User: Here is a 65-residue minibinder for an archaeal target, tRNA(Phe) 7-((3-amino-3-carboxypropyl)-4-demethylwyosine(37)-N(4))-methyltransferase.

Target: MSFLNEKKQFLAKPDKSSAGETDKAILPLIKAINLLENYYTTSSCAGRIILIKEKGKKQKAAFLFRSHETVNFNKIKNALENTVKKTNETIYFKHEPAILHVSCSSIVKAQELVNVARECGWKKSGIIASKNKMIVELVSVEQLATPVAINSKIIITETYLKILVSEANNKLLLTRKKIKRLENLIKNK

Starting design: MYVRFRDYYDRFRNARVFEAYVRIGDESFDFYYYEYFYNDDDRDNFDRDADFREFVSLIAGQLSQ

Modelled complex:
């Protein structure tokens, strides 16, 4: 099966990710990449600010709050206060970066895209080791993760939570700039 | 030809990360492999470093022809 045939078949399928808000900020970049004959995107995340319950063993993490836009402090404070009473599991406040997976026609083409993305600040980008697929992972790298509640108790001060929200918003805005920067470079090819 | 390997735990992914940097002449290649941990009791015996190194070595050999 030729790469172009695989691309055509994959892009003809219904896009499950188009139903979620995760793809809105990254959709122009996805479109720009898919216009290039040697690439097509297979999954995406535009970055997000979350409260998440993580238990170590054998349990799936569960989102308590999720936003792909900047958030105000009171919204996060209320979300945390409303959820902390319902669990004794550790609750984390996080910003997660933008991530793209892109199928490529060859290793040389894969590294070309990695190099372009790294120039735009996607510094943890690279070729994913895989037997039969040439997939790159592009990562914008803005990360924040810290525990904020343990054993049904908020363990940080309100002042510290304000700082965390401000830092997460700044990281999300930087993520948005990196998405746009990469989009512009791809379009100017 | 130059090849450099490293590995570390990435707390954001909850995964062990294997990295390889390969330089062949003026070109370089960045390879990653992720081994995800869901809990300590369910982890397989993983010699994933050896598998990853074998993969990178094979690809580097093909690229240097």
């Amino acid at each position: 099966m030729s790469f172009l045939n695989e691309k055509k078949q994959f892009l003809a399928k219904p896009d499950k990710s188009s139903a979620g808000e995760t793809d809105k900020a990254i959709l122009p970049l996805i479109k720009a990449i898919n216009l290039l004959e040697n690439y097509y995107t297979t999954s995406s995340c535009a970055g997000r600010i979350i409260l998440i319950k993580e238990k170590g063993k054998k349990q799936k993490a569960a989102f308590l709050f999720r936003s792909h836009e900047t958030v105000n402090f009171n919204k996060i404070k209320n979300a945390l206060e409303n959820t902390v009473k319902k669990t004794n599991e550790t609750i984390y406040f996080k910003h997660e970066p933008a991530i793209l997976h892109v199928s490529c026609s060859s290793i040389v083409k894969a590294q070309e895209l990695v190099n372009v993305a790294r120039e735009c600040g996607w510094k943890k980008s690279g070729i994913i080791a895989s037997k039969n697929k040439m997939i790159v992972e592009l990562v914008s790298v803005e990360q924040l993760a810290t525990p904020v509640a343990i054993n049904s108790k908020i363990i940080i001060t309100e002042t510290y939570l304000k700082i965390l929200v401000s830092e997460a918003n700044n990281k999300l805005l930087l993520t948005r700039k990196k998405i746009k920067r990469l989009e512009n470079l791809i379009k100017n090819k | 030809m130059y090849v450099r390997f490293r590995d570390y735990y990435d707390r954001f992914r909850n995964a062990r990360v294997f990295e390889a940097y390969v330089r062949i002449g003026d070109e370089s290649f960045d390879f990653y492999y992720y081994e995800y941990f869901y809990n300590d009791d369910d982890r397989d015996n993983f010699d994933r470093d050896a598998d990853f190194r074998e993969f990178v070595s094979l690809i580097a050999g093909q690229l240097s022809q």

How does the binder sit?

Reply: The structures and the binding verdicts here are all computed, not measured. The binder's third strand pairs with a target strand, with backbone hydrogen bonds from D30 and Y32 to target I127 and A129. D30 also hydrogen-bonds to target Q111 and forms a salt bridge with R118, while F29 rests against Q111. In the binder's loops, F12 covers target Q143 to A145, and R13 and Y34 engage target E137. Its second helix sets F52 and F55 against target A129, and I59 and L63 against target I107. This is the first working design.

User: Hypothetically, would Y32I make binding worse or better?

Reply: Worse, by prediction. Y32 lies along target K124, S125 and G126 and hydrogen-bonds to R118. Isoleucine touches R118 and G126 but loses that bond and the backbone pairing with A129, and the binder shifts. A flat ring probably covers this stretch better than a short, branched side chain.

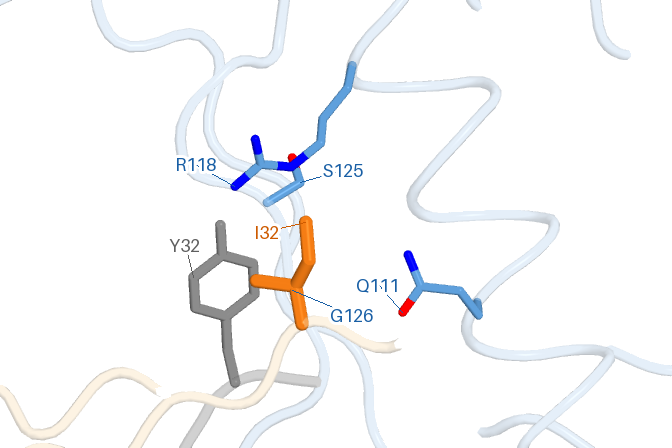
Y32I near target Q111, R118, S125 and G126, with the old binder laid onto the new pose, the old side chain gray, the new one orange and target residues blue. These views use one predicted model apiece and draw its polar contacts as dashes; a bond that most other predictions lack is treated as absent in the text.

User: Does D30H/Y32I leave binding intact?

Reply: No, it severely impairs predicted binding. The model finds no reliable placement, so there are no new contacts to read. Histidine lacks the negative charge that pairs D30 with target R118, which plausibly compounds the loss of the tyrosine.

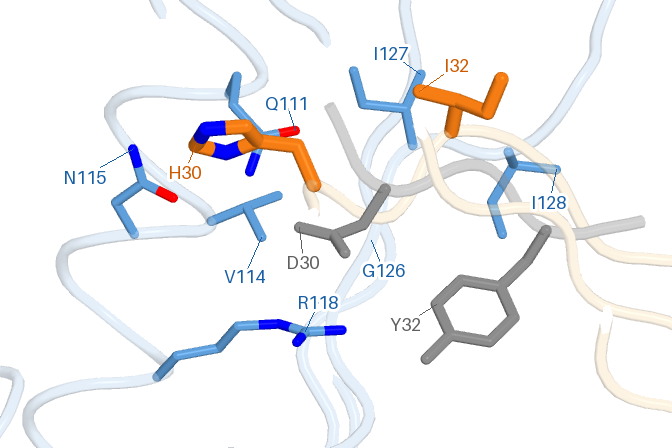
D30H/Y32I laid onto the earlier pose, near target Q111, R118 and G126 to I128.

User: Describe how the I59L variant binds compared with the working design.

Reply: It is predicted to bind far more weakly. I59 leans on target I107 from the second helix, and with leucine no convincing complex emerges. The two side chains differ in branching rather than size, so shape may matter, but that contact alone does not explain so large a drop.

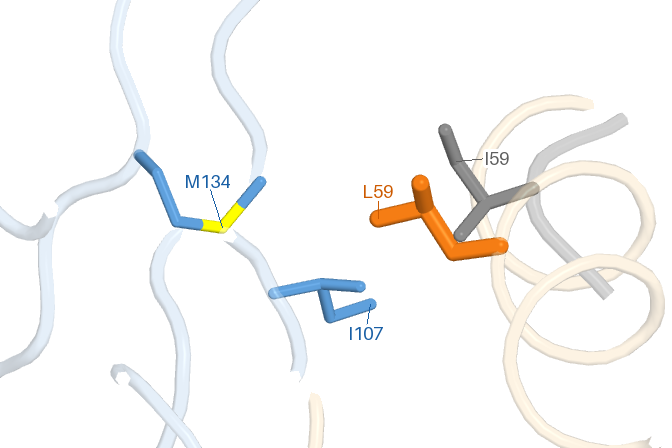
I59L with target I107 and M134.

User: Which direction does binding move with Y32E/Y33A?

Reply: Steeply downward in the prediction, with no dependable pose. Y32 covers target K124 to G126, while its strand neighbor Y33 only grazes A129. Glutamate might seem a good partner for target R118, but the pair removes two rings from the pairing strand, and their effects cannot be separated.

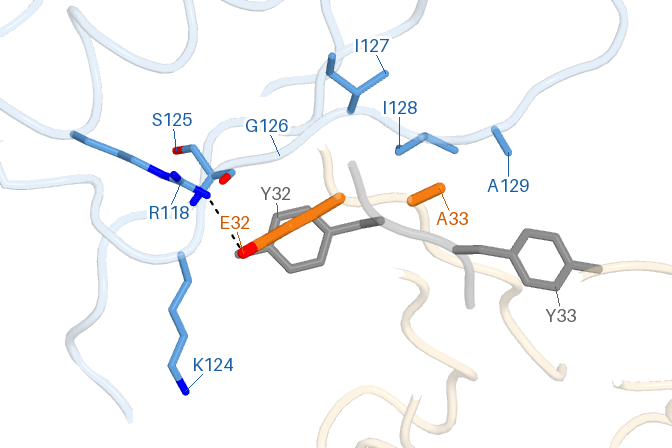
Y32E/Y33A beside target R118 and K124 to A129.

User: Is D30M/D40Q bad news for binding?

Reply: Yes, very bad news for predicted binding. The binder has no settled position. Methionine cannot reproduce D30's salt bridge with target R118. D40, in the first helix, has no lasting target contact, so D30M is the likelier cause, though this design does not isolate it.

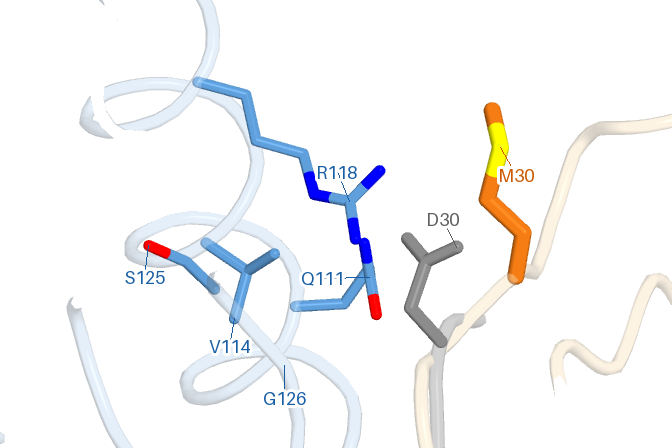
D30M laid onto the earlier pose, near target Q111, V114 and R118.

User: Would D30N alone make binding worse or better?

Reply: Far worse, as modelled. Asparagine keeps the backbone bond to target I127 but loses the contacts with Q111 and R118. Binder Y32 also loses its hydrogen bond to R118 and its contact with S125. Since asparagine is nearly aspartate's shape, the negative charge appears to be what counts, which also fits the histidine and methionine designs.

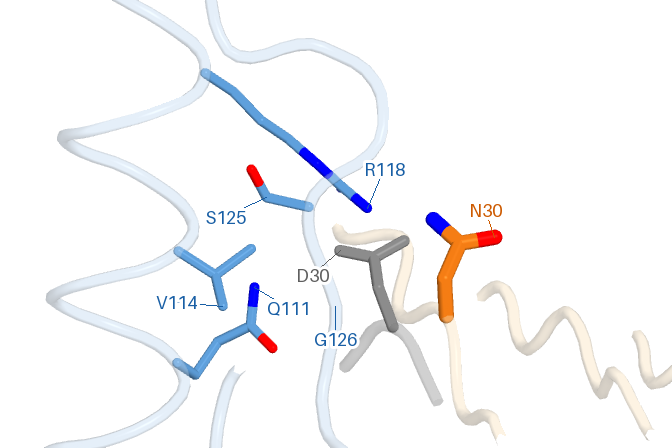
D30N with target Q111, V114, R118, S125 and G126.

User: Does binding survive F12L/I59V?

Reply: No, predicted binding suffers badly. F12 covers target Q143, L144 and A145, whereas leucine meets E96 and P97 instead. V59 still touches target I107, but the binder shifts and D30 loses its salt bridge with R118. The ring may help hold the loop in place, although either replacement could be responsible.

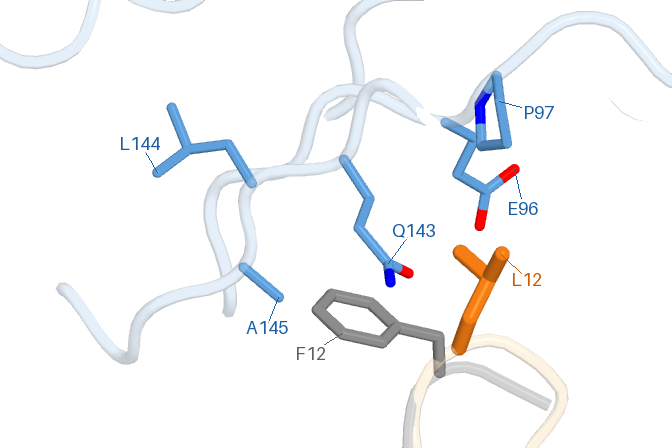
F12L with target E96, P97 and Q143 to A145.

User: How does the F29D variant compare with the working design?

Reply: It is expected to bind much more weakly. F29 rests on Q111 of the target helix, and with aspartate the model cannot place the binder with confidence. A small, charged group is probably a poor substitute for a broad ring near the hydrophobic target residues I107 and I127.

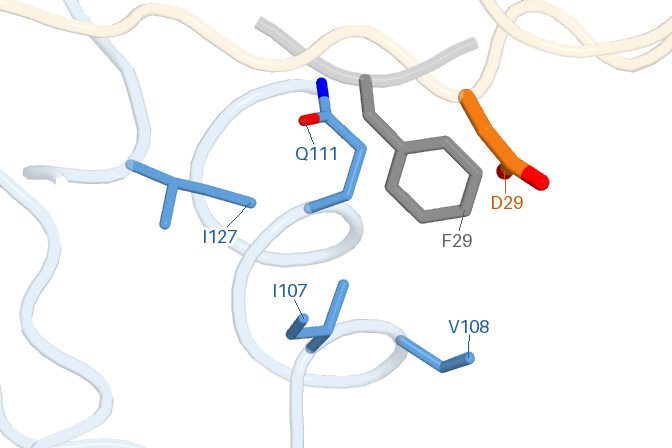
F29D laid onto the earlier pose, near target I107, V108, Q111 and I127.

User: Which way does binding go with Y32M?

Reply: Sharply downward, by prediction, and no trustworthy pose remains. Methionine is long and hydrophobic, but it has neither the flat face that Y32 lays on target K124 to G126 nor a hydroxyl for R118. Together with Y32I, this suggests that hydrophobicity alone is not enough.

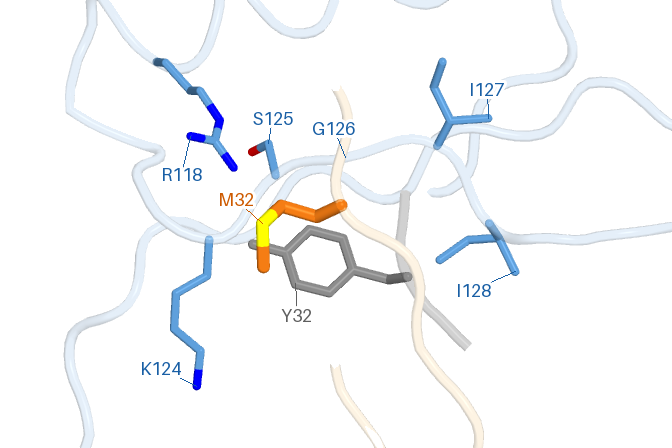
Y32M laid onto the earlier pose, beside target R118 and K124 to I128.

User: Is F29T bad news for the binder?

Reply: Yes, predicted binding falls a long way, with no credible complex. Threonine is uncharged and generally suits strands, yet it offers much less surface to target Q111 than F29 does. The missing ring is the likely common factor with F29D.

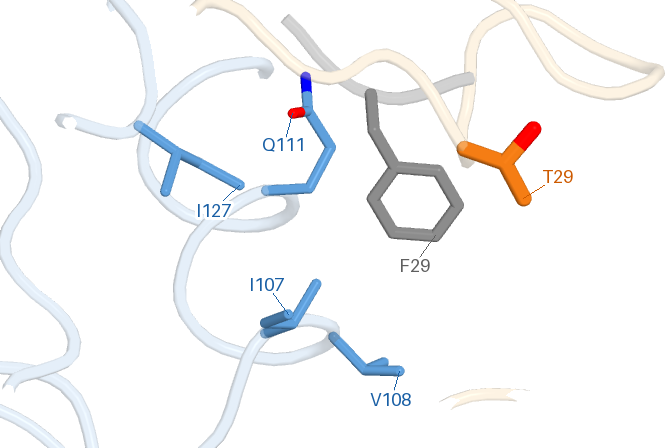
F29T laid onto the earlier pose, near target I107, V108, Q111 and I127.

User: Would S28D/F55W make the binder worse or better?

Reply: Worse, in the prediction. S28 only brushes target Q111, whereas D28 makes a backbone hydrogen bond to it. W55 keeps the helix's contact with target A129 and adds a hydrogen bond to the backbone of S130. However, binder D30 loses its bonds to Q111 and its packing against R118, which may outweigh those gains. The starting design remains the working design.

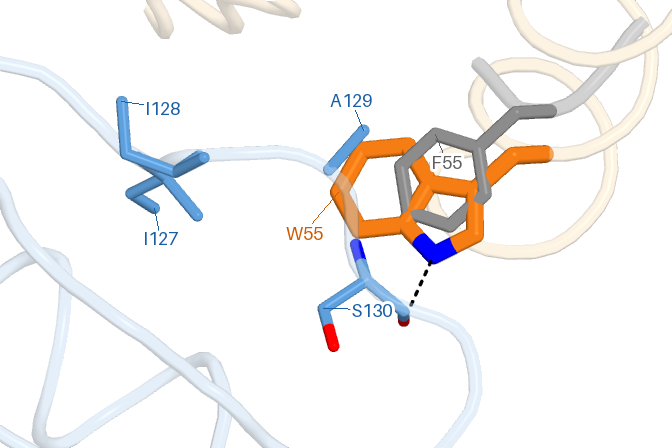
F55W with target I127, I128, A129 and S130.

User: Does E27H/Y36P leave binding intact?

Reply: Yes, and it improves predicted binding. E27, on the third strand, has no persistent target contact, while histidine reaches target V108. Loop position 36 stays clear of the target either way. Binder L58 gains contacts with target A129 to K131, while Y34 leaves I128, F52 leaves A129 and L63 leaves I107. Histidine may suit the hydrophobic V108 better than a carboxylate, and proline may stiffen the loop, but neither can be credited alone. Both carry forward into the working design.

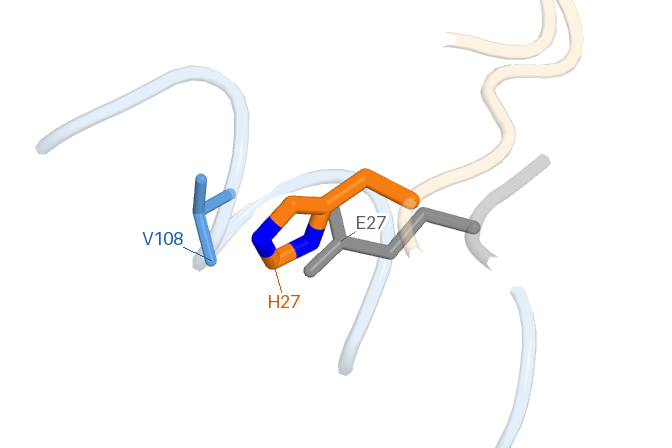
E27H with target V108.

User: Describe how adding F29Y compares with that working design.

Reply: It is predicted to bind more tightly. F29 by now touches target I107, Q111 and I127, and tyrosine keeps all three, consistent with a need for a ring here. Binder R11 gains packing and a hydrogen bond with target Y92, while binder R43 comes near the similarly charged target K55. The hydroxyl has no evident partner, so the local contacts do not explain the gain. F29Y joins the working design.

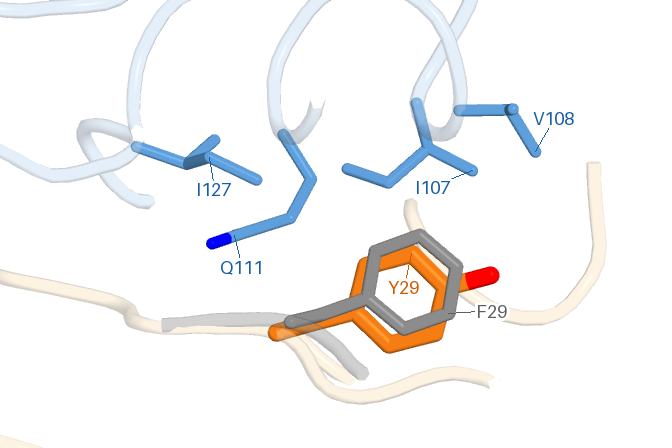
F29Y with target I107, V108, Q111 and I127.

User: Which direction does binding move with S28E/Q62M?

Reply: Far downward, as computed. Position 28 just skims target Q111 before and after. Q62, in the second helix, hydrogen-bonds to the backbone of target I128, S130 and K133 and lies against A129, S130 and M134. Methionine holds none of these contacts, and binder R11 and Y33 lose target Y92 and A129, respectively. Losing the amide probably matters most, though S28E comes with it.

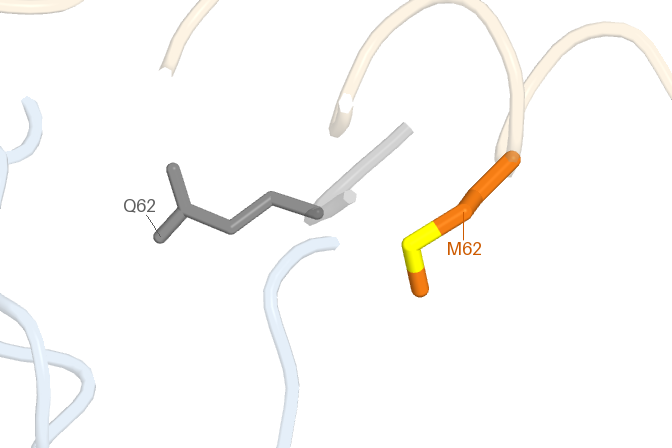
Q62M, with the old binder laid onto the new pose and no target residue close enough to draw.

User: Is R4E/Y32I bad news for binding?

Reply: Yes, the predicted loss is large. Position 4, on the first strand, makes no regular target contact in either form. I32 keeps the backbone bonds to target I127 and A129, but trades Y32's contacts with K124 and S125 for I128 and E137. The binder shifts, and R11 loses target Y92. This fits a preference for the ring, though the charge reversal may contribute.

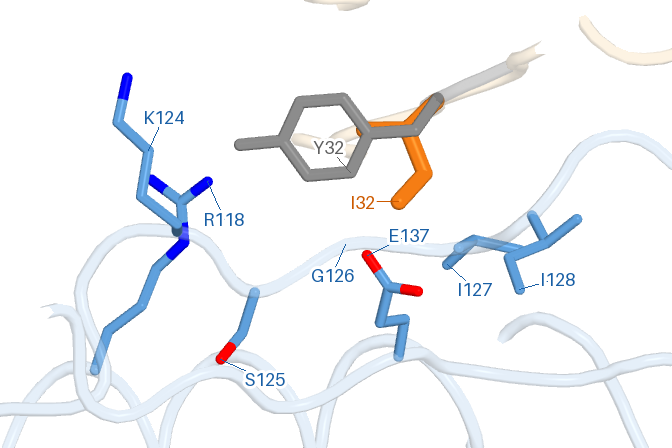
Y32I beside target R118, K124 to I128 and E137.

User: Which design comes out best overall?

Reply: The one carrying E27H/F29Y/Y36P. It is predicted to bind far better than the starting design, and its interface is modelled with confidence.

Final design: MYVRFRDYYDRFRNARVFEAYVRIGDHSYDFYYYEPFYNDDDRDNFDRDADFREFVSLIAGQLSQ

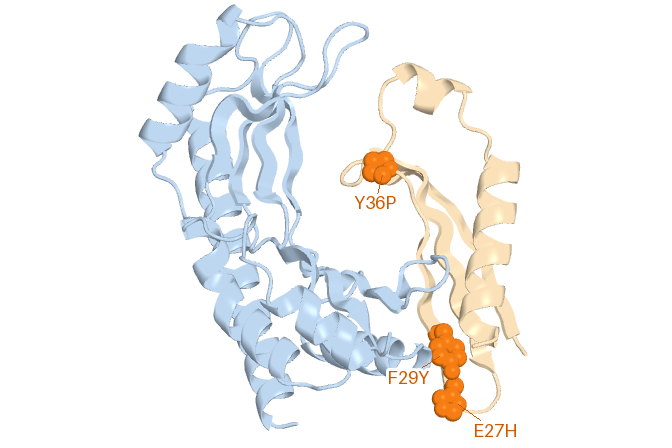
The final complex, with the target pale blue, the binder pale orange and side chains that differ from the start as orange spheres.

User: What does this target want from a binder?

Reply: The predictions favor a strand paired with target I127 and A129, carrying three key side chains. Binder position 29 needs an aromatic ring against target I107, Q111 and I127, with tyrosine ahead of phenylalanine. Position 30 needs aspartate's charge facing target R118, and position 32 does best with tyrosine along target K124 to G126.

Around that strand, the predictions favor keeping binder I59, and taking H27 and P36 together. On evidence from paired replacements, they also favor F12 over target Q143 and A145, and Q62 bonding to the target backbone around S130. Binder R11 at target Y92, R13 and Y34 at E137, and F55 and L58 at A129 help fill out the interface.

The predictions argue against small polar residues at 29, neutral ones at 30, nonaromatic ones at 32, and new contacts that come at the cost of D30's hold on target Q111 and R118.